# Reading a minibinder's interface with a BsuPI domain protein

The target is an intracellular proteinase inhibitor BsuPI domain-containing protein from Actinomycetota, possibly a single domain of it: MSVKPNPVAVGENLVLNISAANTAKESRKLSFRSSQRYDFWVVDASGDEVWRWSEGRMFAQVLEDVVLESSRKSEFTESWSLIDSKGAPVKAGEYKVFGAVIADELKSEELEIEVGVRAAAQ

The starting design is a 67-residue minibinder: SPRYRVRARVERRPDGTYVIREVELRVERDGIRRRLRVYPPAGLRLTRPEAAFYLLALIAFLLALAQ

Co-folded model of the target and the binder:
């Protein structure tokens, strides 16, 4: 999982990337129970969630199995405009960005990166 | 470049209506195999032309998701 830029200024976008890679020699199966493949969410220094990518989104009731041969991966990219779930710019400070691939085999493997948010340039 | 295969399981009811039980799309590319499945409601009973249209719509939907 990666984020860029870090630190980021209010008014810019944070690019979020997560992947599920098969580093084993045998094939690996990922099982998805809807059209949702991933999620990203951000919490502030108090631990309060300020943004979640999946919030307000609808996902189709489609089952999918993905079989990755050795060395193959599935990769996902999103961006966050530094606007909280209420439509307000977030305050400058330290944040934690979380990501997960929503496969049954990986849903408990939440990844975390700290990101610094700077005030908007005047 | 991806290889696609489509399968559908359709049941004709005694009253002459149709129920689509499952639509499956398989996609294979570069060591990645995907199997997408949808299970429409069993209570959705369709005339023959409605079933044909709905089946094509479901296939198109799965193809769009597989992009």
């Amino acid at each position: 999982m990666s984020v860029k830029p870090n630190p980021v200024a209010v008014g810019e976008n944070l690019v979020l990337n997560i992947s599920a890679a098969n580093t084993a020699k045998e094939s690996r199966k990922l099982s998805f129970r809807s059209s949702q493949r991933y999620d990203f969410w951000v919490v502030d220094a108090s631990g309060d969630e300020v943004w979640r990518w999946s919030e307000g989104r609808m996902f189709a009731q489609v089952l999918e199995d993905v079989v990755l041969e050795s060395s193959r991966k599935s990769e996902f990219t999103e961006s966050w405009s530094l606007i909280d779930s209420k439509g307000a710019p977030v305050k400058a400070g330290e944040y934690k960005v979380f990501g997960a691939v929503i496969a049954d085999e990986l849903k408990s493997e939440e990844l975390e990166i700290e990101v610094g948010v700077r005030a908007a340039a005047q | 470049s991806p290889r696609y295969r489509v399968r559908a399981r359709v049941e004709r009811r005694p009253d002459g209506t149709y129920v689509i039980r499952e639509v499956e799309l398989r996609v294979e590319r570069d060591g990645i195999r995907r199997r997408l499945r949808v299970y429409p409601p069993a209570g959705l009973r369709l005339t023959r032309p409605e079933a044909a249209f709905y089946l094509l719509a479901l296939i198109a939907f799965l193809l769009a998701l597989a992009q």

Every complex here is a computer model, and every binding outcome is a prediction rather than a measurement.

The site centers on a target strand, Leu63 to Leu68, that mixes hydrophobic and acidic residues. The binder's third strand pairs with it through backbone hydrogen bonds. At one end, a binder loop meets target Glu69 and Arg72; at the other, the binder's helix rests on target Ala60 and Val62. Each candidate is made from the current lead, initially the starting design.

## The loop and its partners in the strand and helix

Would Asp30Gly make the binder better? Probably not; predicted binding looks about the same. Asp30, in the binder's loop, makes a backbone hydrogen bond to target Arg72, while the glycine has no lasting contact. That bond seems dispensable here, and the starting design stays.

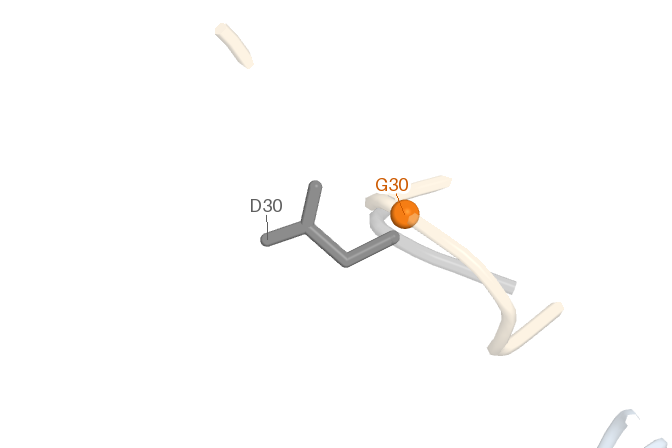
Asp30Gly is shown with the old side chain in gray and the new in orange; target residues, blue elsewhere, are too distant to draw. In every panel, a dashed line is a polar contact in that particular model; some don't hold up in repeat predictions, and the text doesn't count them.

True or false: Gly31Tyr/Arg33His/Arg34Val would outperform the current lead. False; it is predicted to do far worse. Binder Gly31 and Arg33 normally bond to the backbone of target Glu69 and Val67, and binder Arg34 forms a salt bridge with target Glu64. The candidate cannot be placed reliably, so the responsible mutation is unknown.

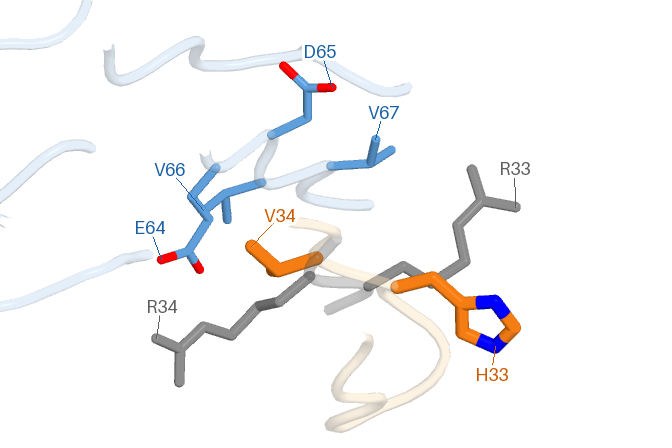
Arg34Val and Arg33His are overlaid on the earlier pose beside target Glu64 through Val67.

Does Ala8Val/Asp30Gly/Phe61Leu reduce affinity? No, it raises predicted affinity, and all three mutations carry forward. Position 8, in the binder's first strand, has no stable target contact before or after. Gly30 this time keeps the backbone bond to target Arg72. In the helix, Phe61 rests against target Ala60 and Val62, whereas the smaller leucine only grazes Val62 in this model. These contacts do not explain the gain.

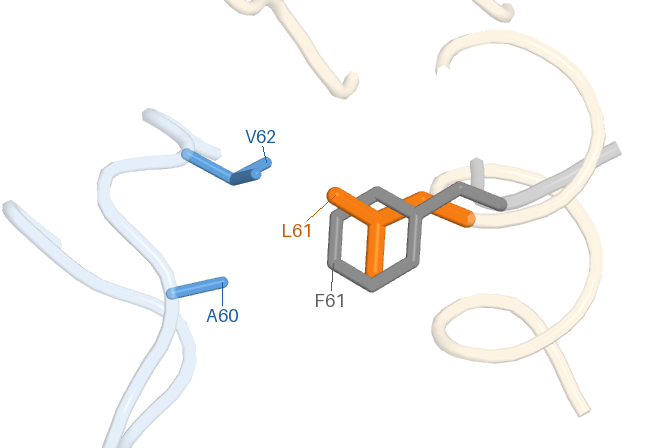
Phe61Leu appears beside target Ala60 and Val62.

## Along the paired strands

Compared with the current lead, does Gly31Trp/Arg34Asn/Arg35Phe bind better? No, predicted binding declines. The binder leaves its partners, target Glu69, Glu64 and Asp65, for another stretch of the surface. Its Trp31 now lies against target Asn22, Arg28 and Leu30, its Asn34 touches target Leu111, and its Phe35 bonds to the backbone of target Ser19. Removing two arginines may weaken its preference for the acidic strand.

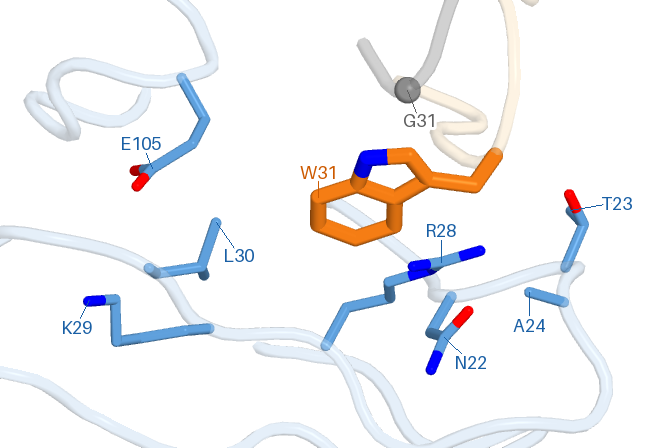
Gly31Trp is shown, with the binders superimposed, near target Asn22, Thr23, Arg28 and Leu30.

Would Ile32Tyr improve the binder? Probably not; the prediction is far worse. Ile32, on the third strand, fits against target Leu68 and Arg72, but tyrosine keeps only Leu68. Binder Gly30 also loses its bond to target Arg72, and binder Leu65 its contact with target Ser35. The ring may be too bulky to let the binder seat fully.

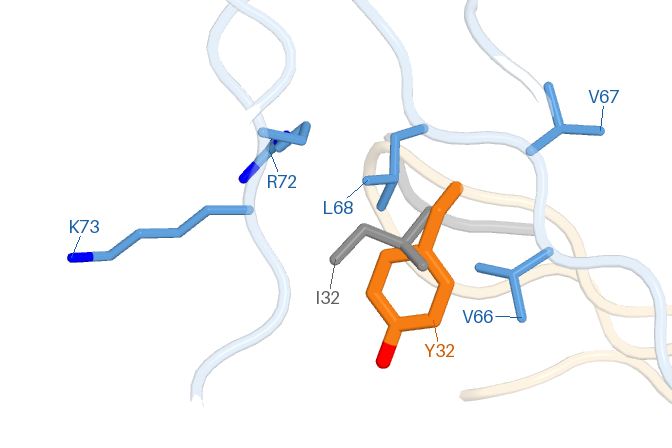
Ile32Tyr appears among target Val66, Val67, Leu68, Arg72 and Lys73.

True or false: Leu36Arg would beat the current lead. False; its computed binding is far poorer. Leu36, further along the strand, touches target Val62 and Glu64. Arginine gains a salt bridge with Glu64 but gives up Val62, suggesting that covering this hydrophobic spot is worth more than another charge pair.

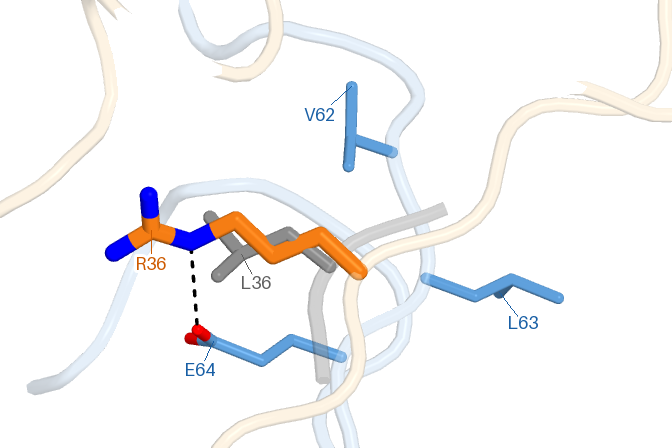
Leu36Arg is drawn with target Val62, Leu63 and Glu64.

Does Gly31Thr/Leu36Val/Arg37Gln reduce affinity? Yes, predicted affinity falls sharply, and no dependable binding arrangement emerges. Valine shortens the side chain that reaches target Val62, glutamine removes the charge that pairs with target Asp65, and threonine restricts a flexible loop position. Any of these could contribute.

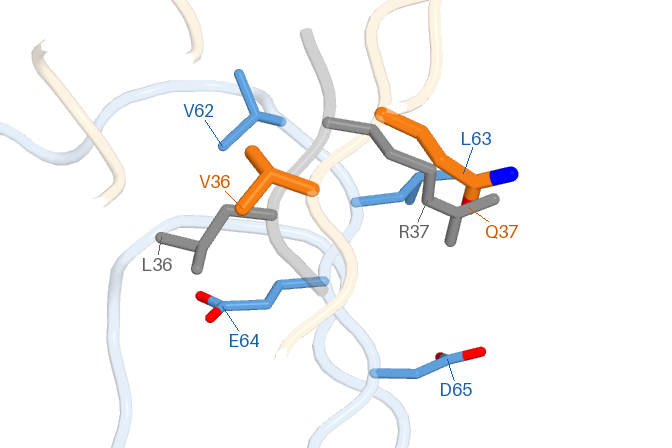
Arg37Gln and Leu36Val appear with target Val62 through Asp65.

Against the current lead, does Leu36Ile/Arg37Lys/Tyr39His improve binding? No, it is predicted to bind far worse. In the lead, Leu36 covers target Val62, while binder Arg37 and the nearby loop residue Tyr39 both lean on target Leu63. The replacements are chemically similar, yet the candidate's placement is uncertain. Exact shape may matter as much as chemical class.

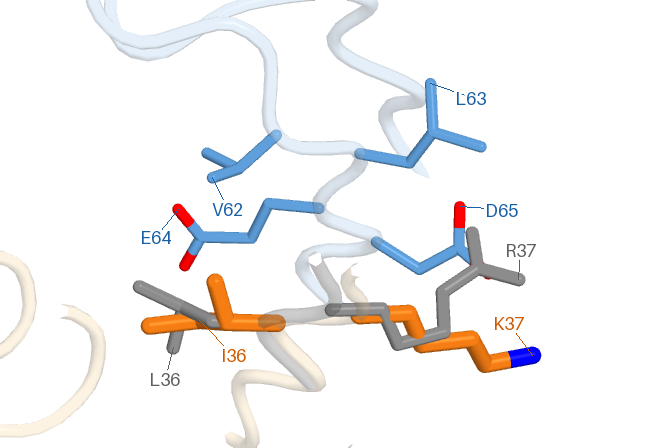
Leu36Ile and Arg37Lys are shown with target Val62 through Asp65.

Would Arg35Tyr make a better binder? Probably not; it looks far worse in the model. Binder Arg35 holds target Asp65 through both a backbone hydrogen bond and a salt bridge. With tyrosine, the binder relocates and this position bonds to target Ser19. Since one mutation is enough to cause the move, arginine plausibly helps select which strand the binder pairs with.

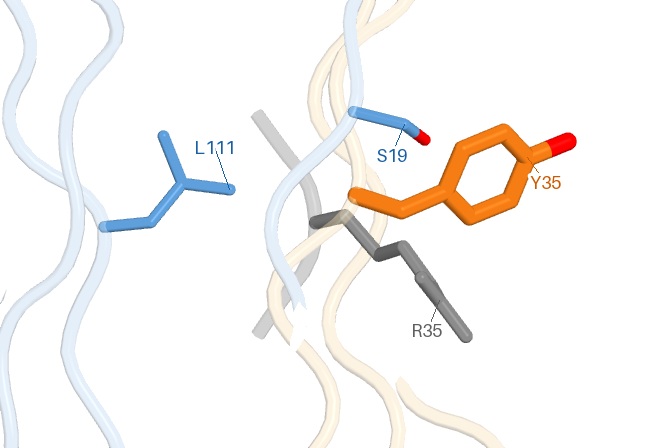
Arg35Tyr is shown, with the binders superimposed, near target Ser19 and Leu111.

## The scaffold behind the interface

True or false: Pro2Ala/Ile20Val would outperform the current lead. False; it is expected to fall far behind. Neither position, near the binder's N-terminus and in its second strand respectively, consistently touches the target before or after, yet the binder docks differently. The contacts offer no explanation, though an effect on the binder's own fold is possible.

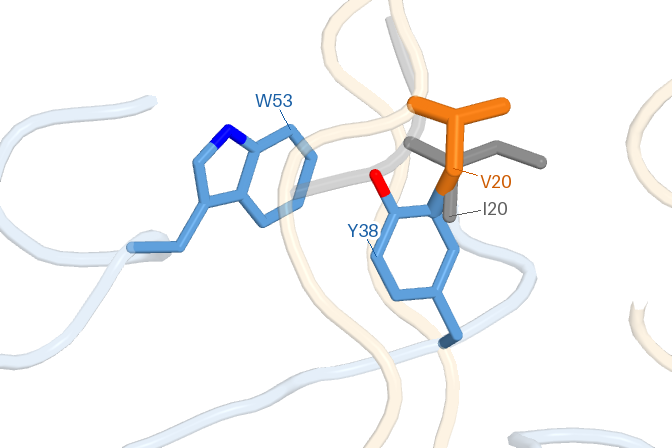
Ile20Val is shown, with the binders superimposed, alongside target Tyr38 and Trp53.

Does Val10Ile/Arg48Glu/Ile59Thr lower affinity? No, predicted affinity stays about level. Position 10 is in the binder's first strand and the others are in its helix, all without lasting target contacts in either version. The combination appears tolerated, charge reversal included, but it is not kept.

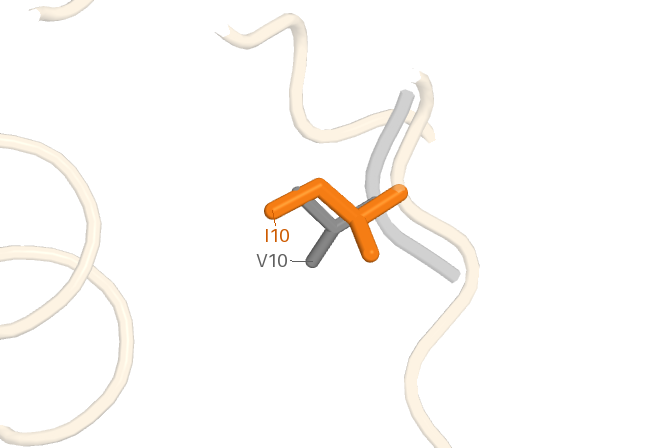
Val10Ile is shown with no target residue near enough to draw.

## Across the strand, loop and helix

Relative to the current lead, does Arg35Tyr/Leu36Glu/Leu65Lys bind better? No, modeled binding declines steeply, with no trustworthy placement. The mutations remove the arginine that pairs with target Asp65 and put charges in place of two leucines that cover target Val62. Binder Glu36 could also repel target Glu64. Arg35Tyr is damaging by itself, so the share of the other two is unclear.

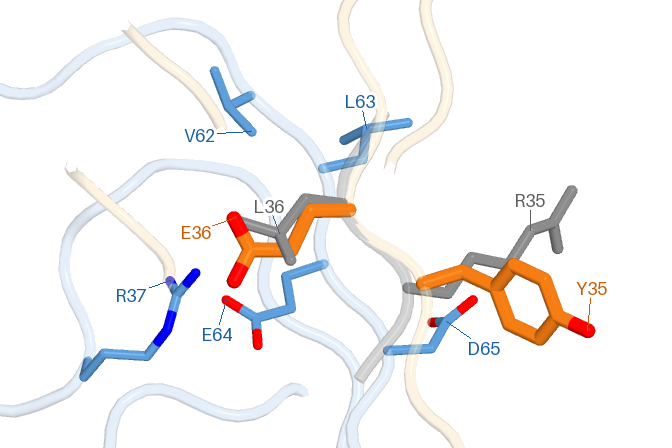
Arg35Tyr and Leu36Glu are overlaid on the earlier pose near target Arg37 and Val62 through Asp65.

Would Gly31Gln/Arg35Glu/Arg37Leu help? Probably not; predicted binding is far weaker. Both salt bridges to target Asp65 disappear, and binder positions 31, 35 and 37 pair instead with the backbone of target Thr23, Ser19 and Asn17. Backbone bonds can form with many exposed strands, so side chains probably supply much of the specificity.

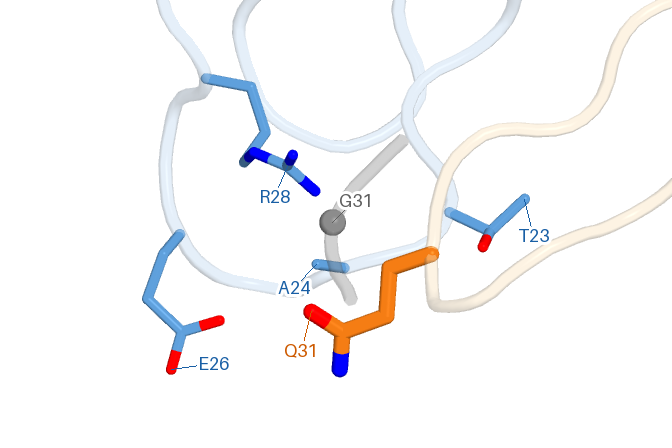
Gly31Gln is shown, with the binders superimposed, near target Thr23, Ala24, Glu26 and Arg28.

True or false: Gly30Tyr would surpass the current lead. False; the two roughly tie in the prediction, and glycine stays. Tyrosine trades the loop's backbone bond to target Arg72 for packing against the same residue. With aspartate, glycine and tyrosine all faring similarly, this position seems permissive.

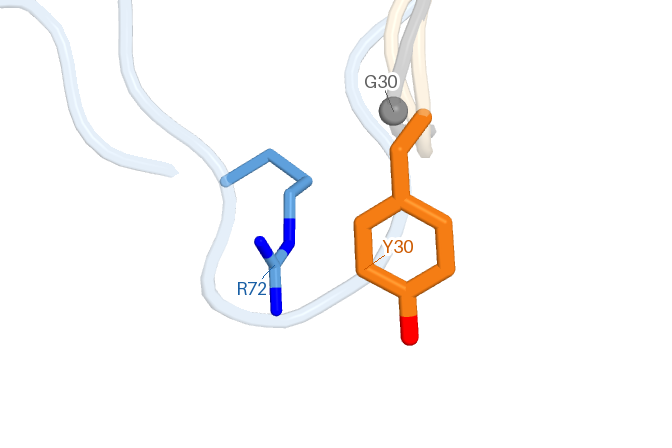
Gly30Tyr appears beside target Arg72.

Does Leu56Arg reduce affinity? No, it raises computed affinity, and the candidate becomes the current lead. Neither side chain at this helix position touches the target steadily, so direct contacts do not account for the gain. Added positive charge might favor the acidic site from a distance, but that is conjecture.

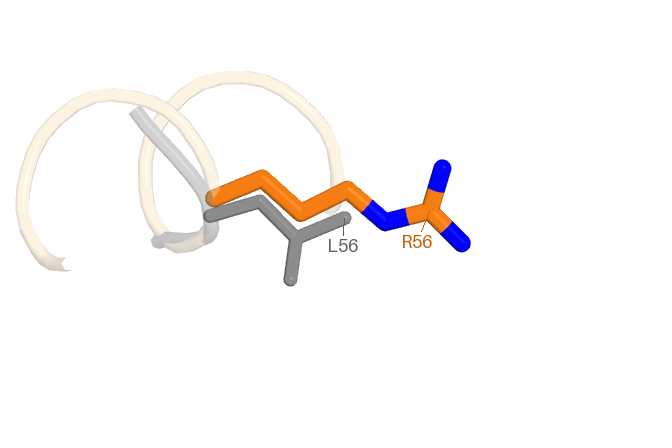
Leu56Arg is shown with no target residue within drawing range.

Compared with the current lead, does Arg35Leu/Leu61Tyr/Leu62Phe improve binding? No, predicted binding drops a long way. In the lead, helix residues Leu61 and Leu62 touch target Ala60 and Val62 respectively, and the aromatic replacements do the same. Binder Leu35 keeps the backbone bond to target Asp65 but cannot form the salt bridge. That loss is a reasonable suspect, though the larger rings may contribute.

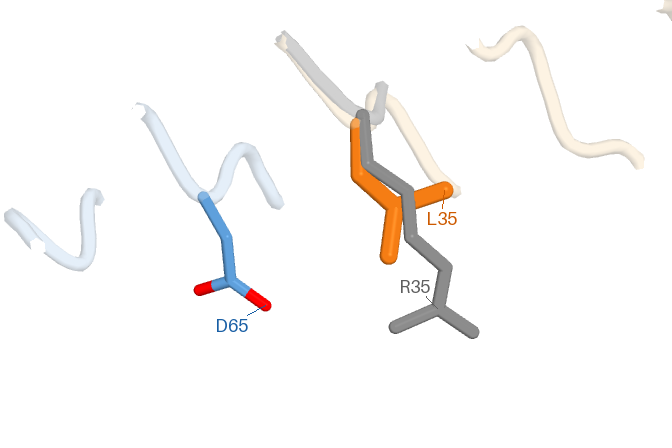
Arg35Leu appears beside target Asp65.

Would Gly31Asp/Arg33Val/Arg37Ser make the binder better? Probably not; it is modeled as far worse. The lead's Arg33 and Arg37 form salt bridges with target Glu69 and Asp65. The candidate loses both and settles along target Asn17, Ala21 and Thr23, where its Asp31 pairs with target Arg28. The shift toward negative charge may suit the original site poorly.

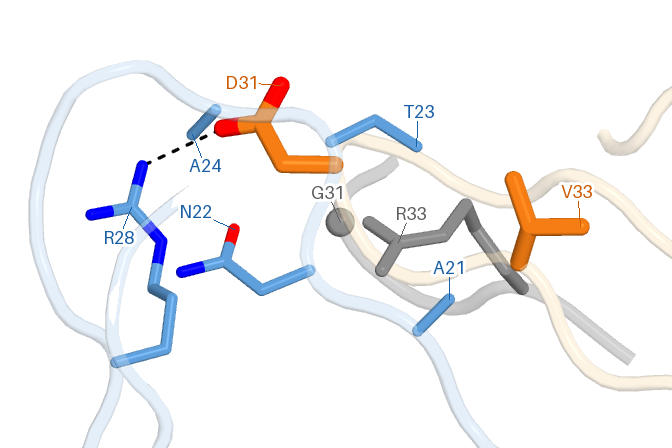
Gly31Asp and Arg33Val are shown, with the binders superimposed, near target Ala21 through Ala24 and Arg28.

True or false: Arg33Asn/Leu36Phe would outperform the current lead. True; it is predicted to bind better, and both mutations are kept. Binder Asn33 preserves the backbone bond to target Val67, but loses arginine's packing there and its salt bridge with target Glu69. Binder Arg34 also stops packing against target Glu64, though their salt bridge remains. Phe36 touches target Val62 and Glu64 just as leucine does. Its broader ring may cover them better, but neither mutation is tested alone.

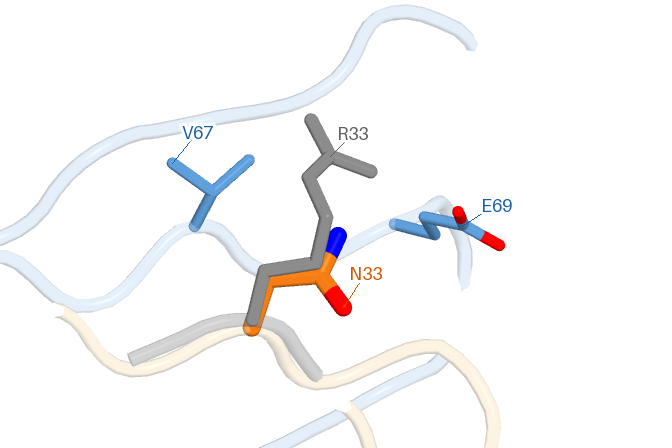
Arg33Asn appears with target Val67 and Glu69.

## The whole interface

The best design carries Ala8Val/Asp30Gly/Arg33Asn/Leu36Phe/Leu56Arg/Phe61Leu and is predicted to bind far better than the start: SPRYRVRVRVERRPDGTYVIREVELRVERGGINRRFRVYPPAGLRLTRPEAAFYLRALIALLLALAQ

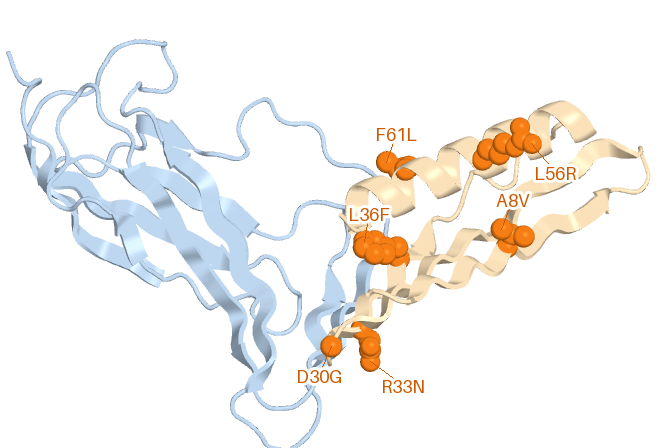
The final complex shows the target in pale blue and the binder in pale orange, with side chains that differ from the start as orange spheres.

The predictions favor a binder whose positions 31, 33, 35 and 37 pair with the backbone of target Glu69, Val67, Asp65 and Leu63. They favor arginine at binder positions 34, 35 and 37, near target Glu64 and Asp65. Only Arg35 is tested alone, and its salt bridge is absent from the starting and final models, so its value may extend beyond that contact. Position 33 can take asparagine, at least alongside Phe36, and position 30 accepts varied side chains. Glycine is the cautious choice at 31, though it is only ever replaced together with other residues.

Hydrophobic contacts complete the interface: binder Ile32 against target Leu68 and Arg72, leucine or phenylalanine at 36 over target Val62, Tyr39 on target Leu63, and helix leucines 61, 62 and 65 around target Ala60 and Val62. The predictions argue against tyrosine at 32 or 35, a charge at 36, and removing several of the strand's arginines at once, which often accompanies a move to another part of the target.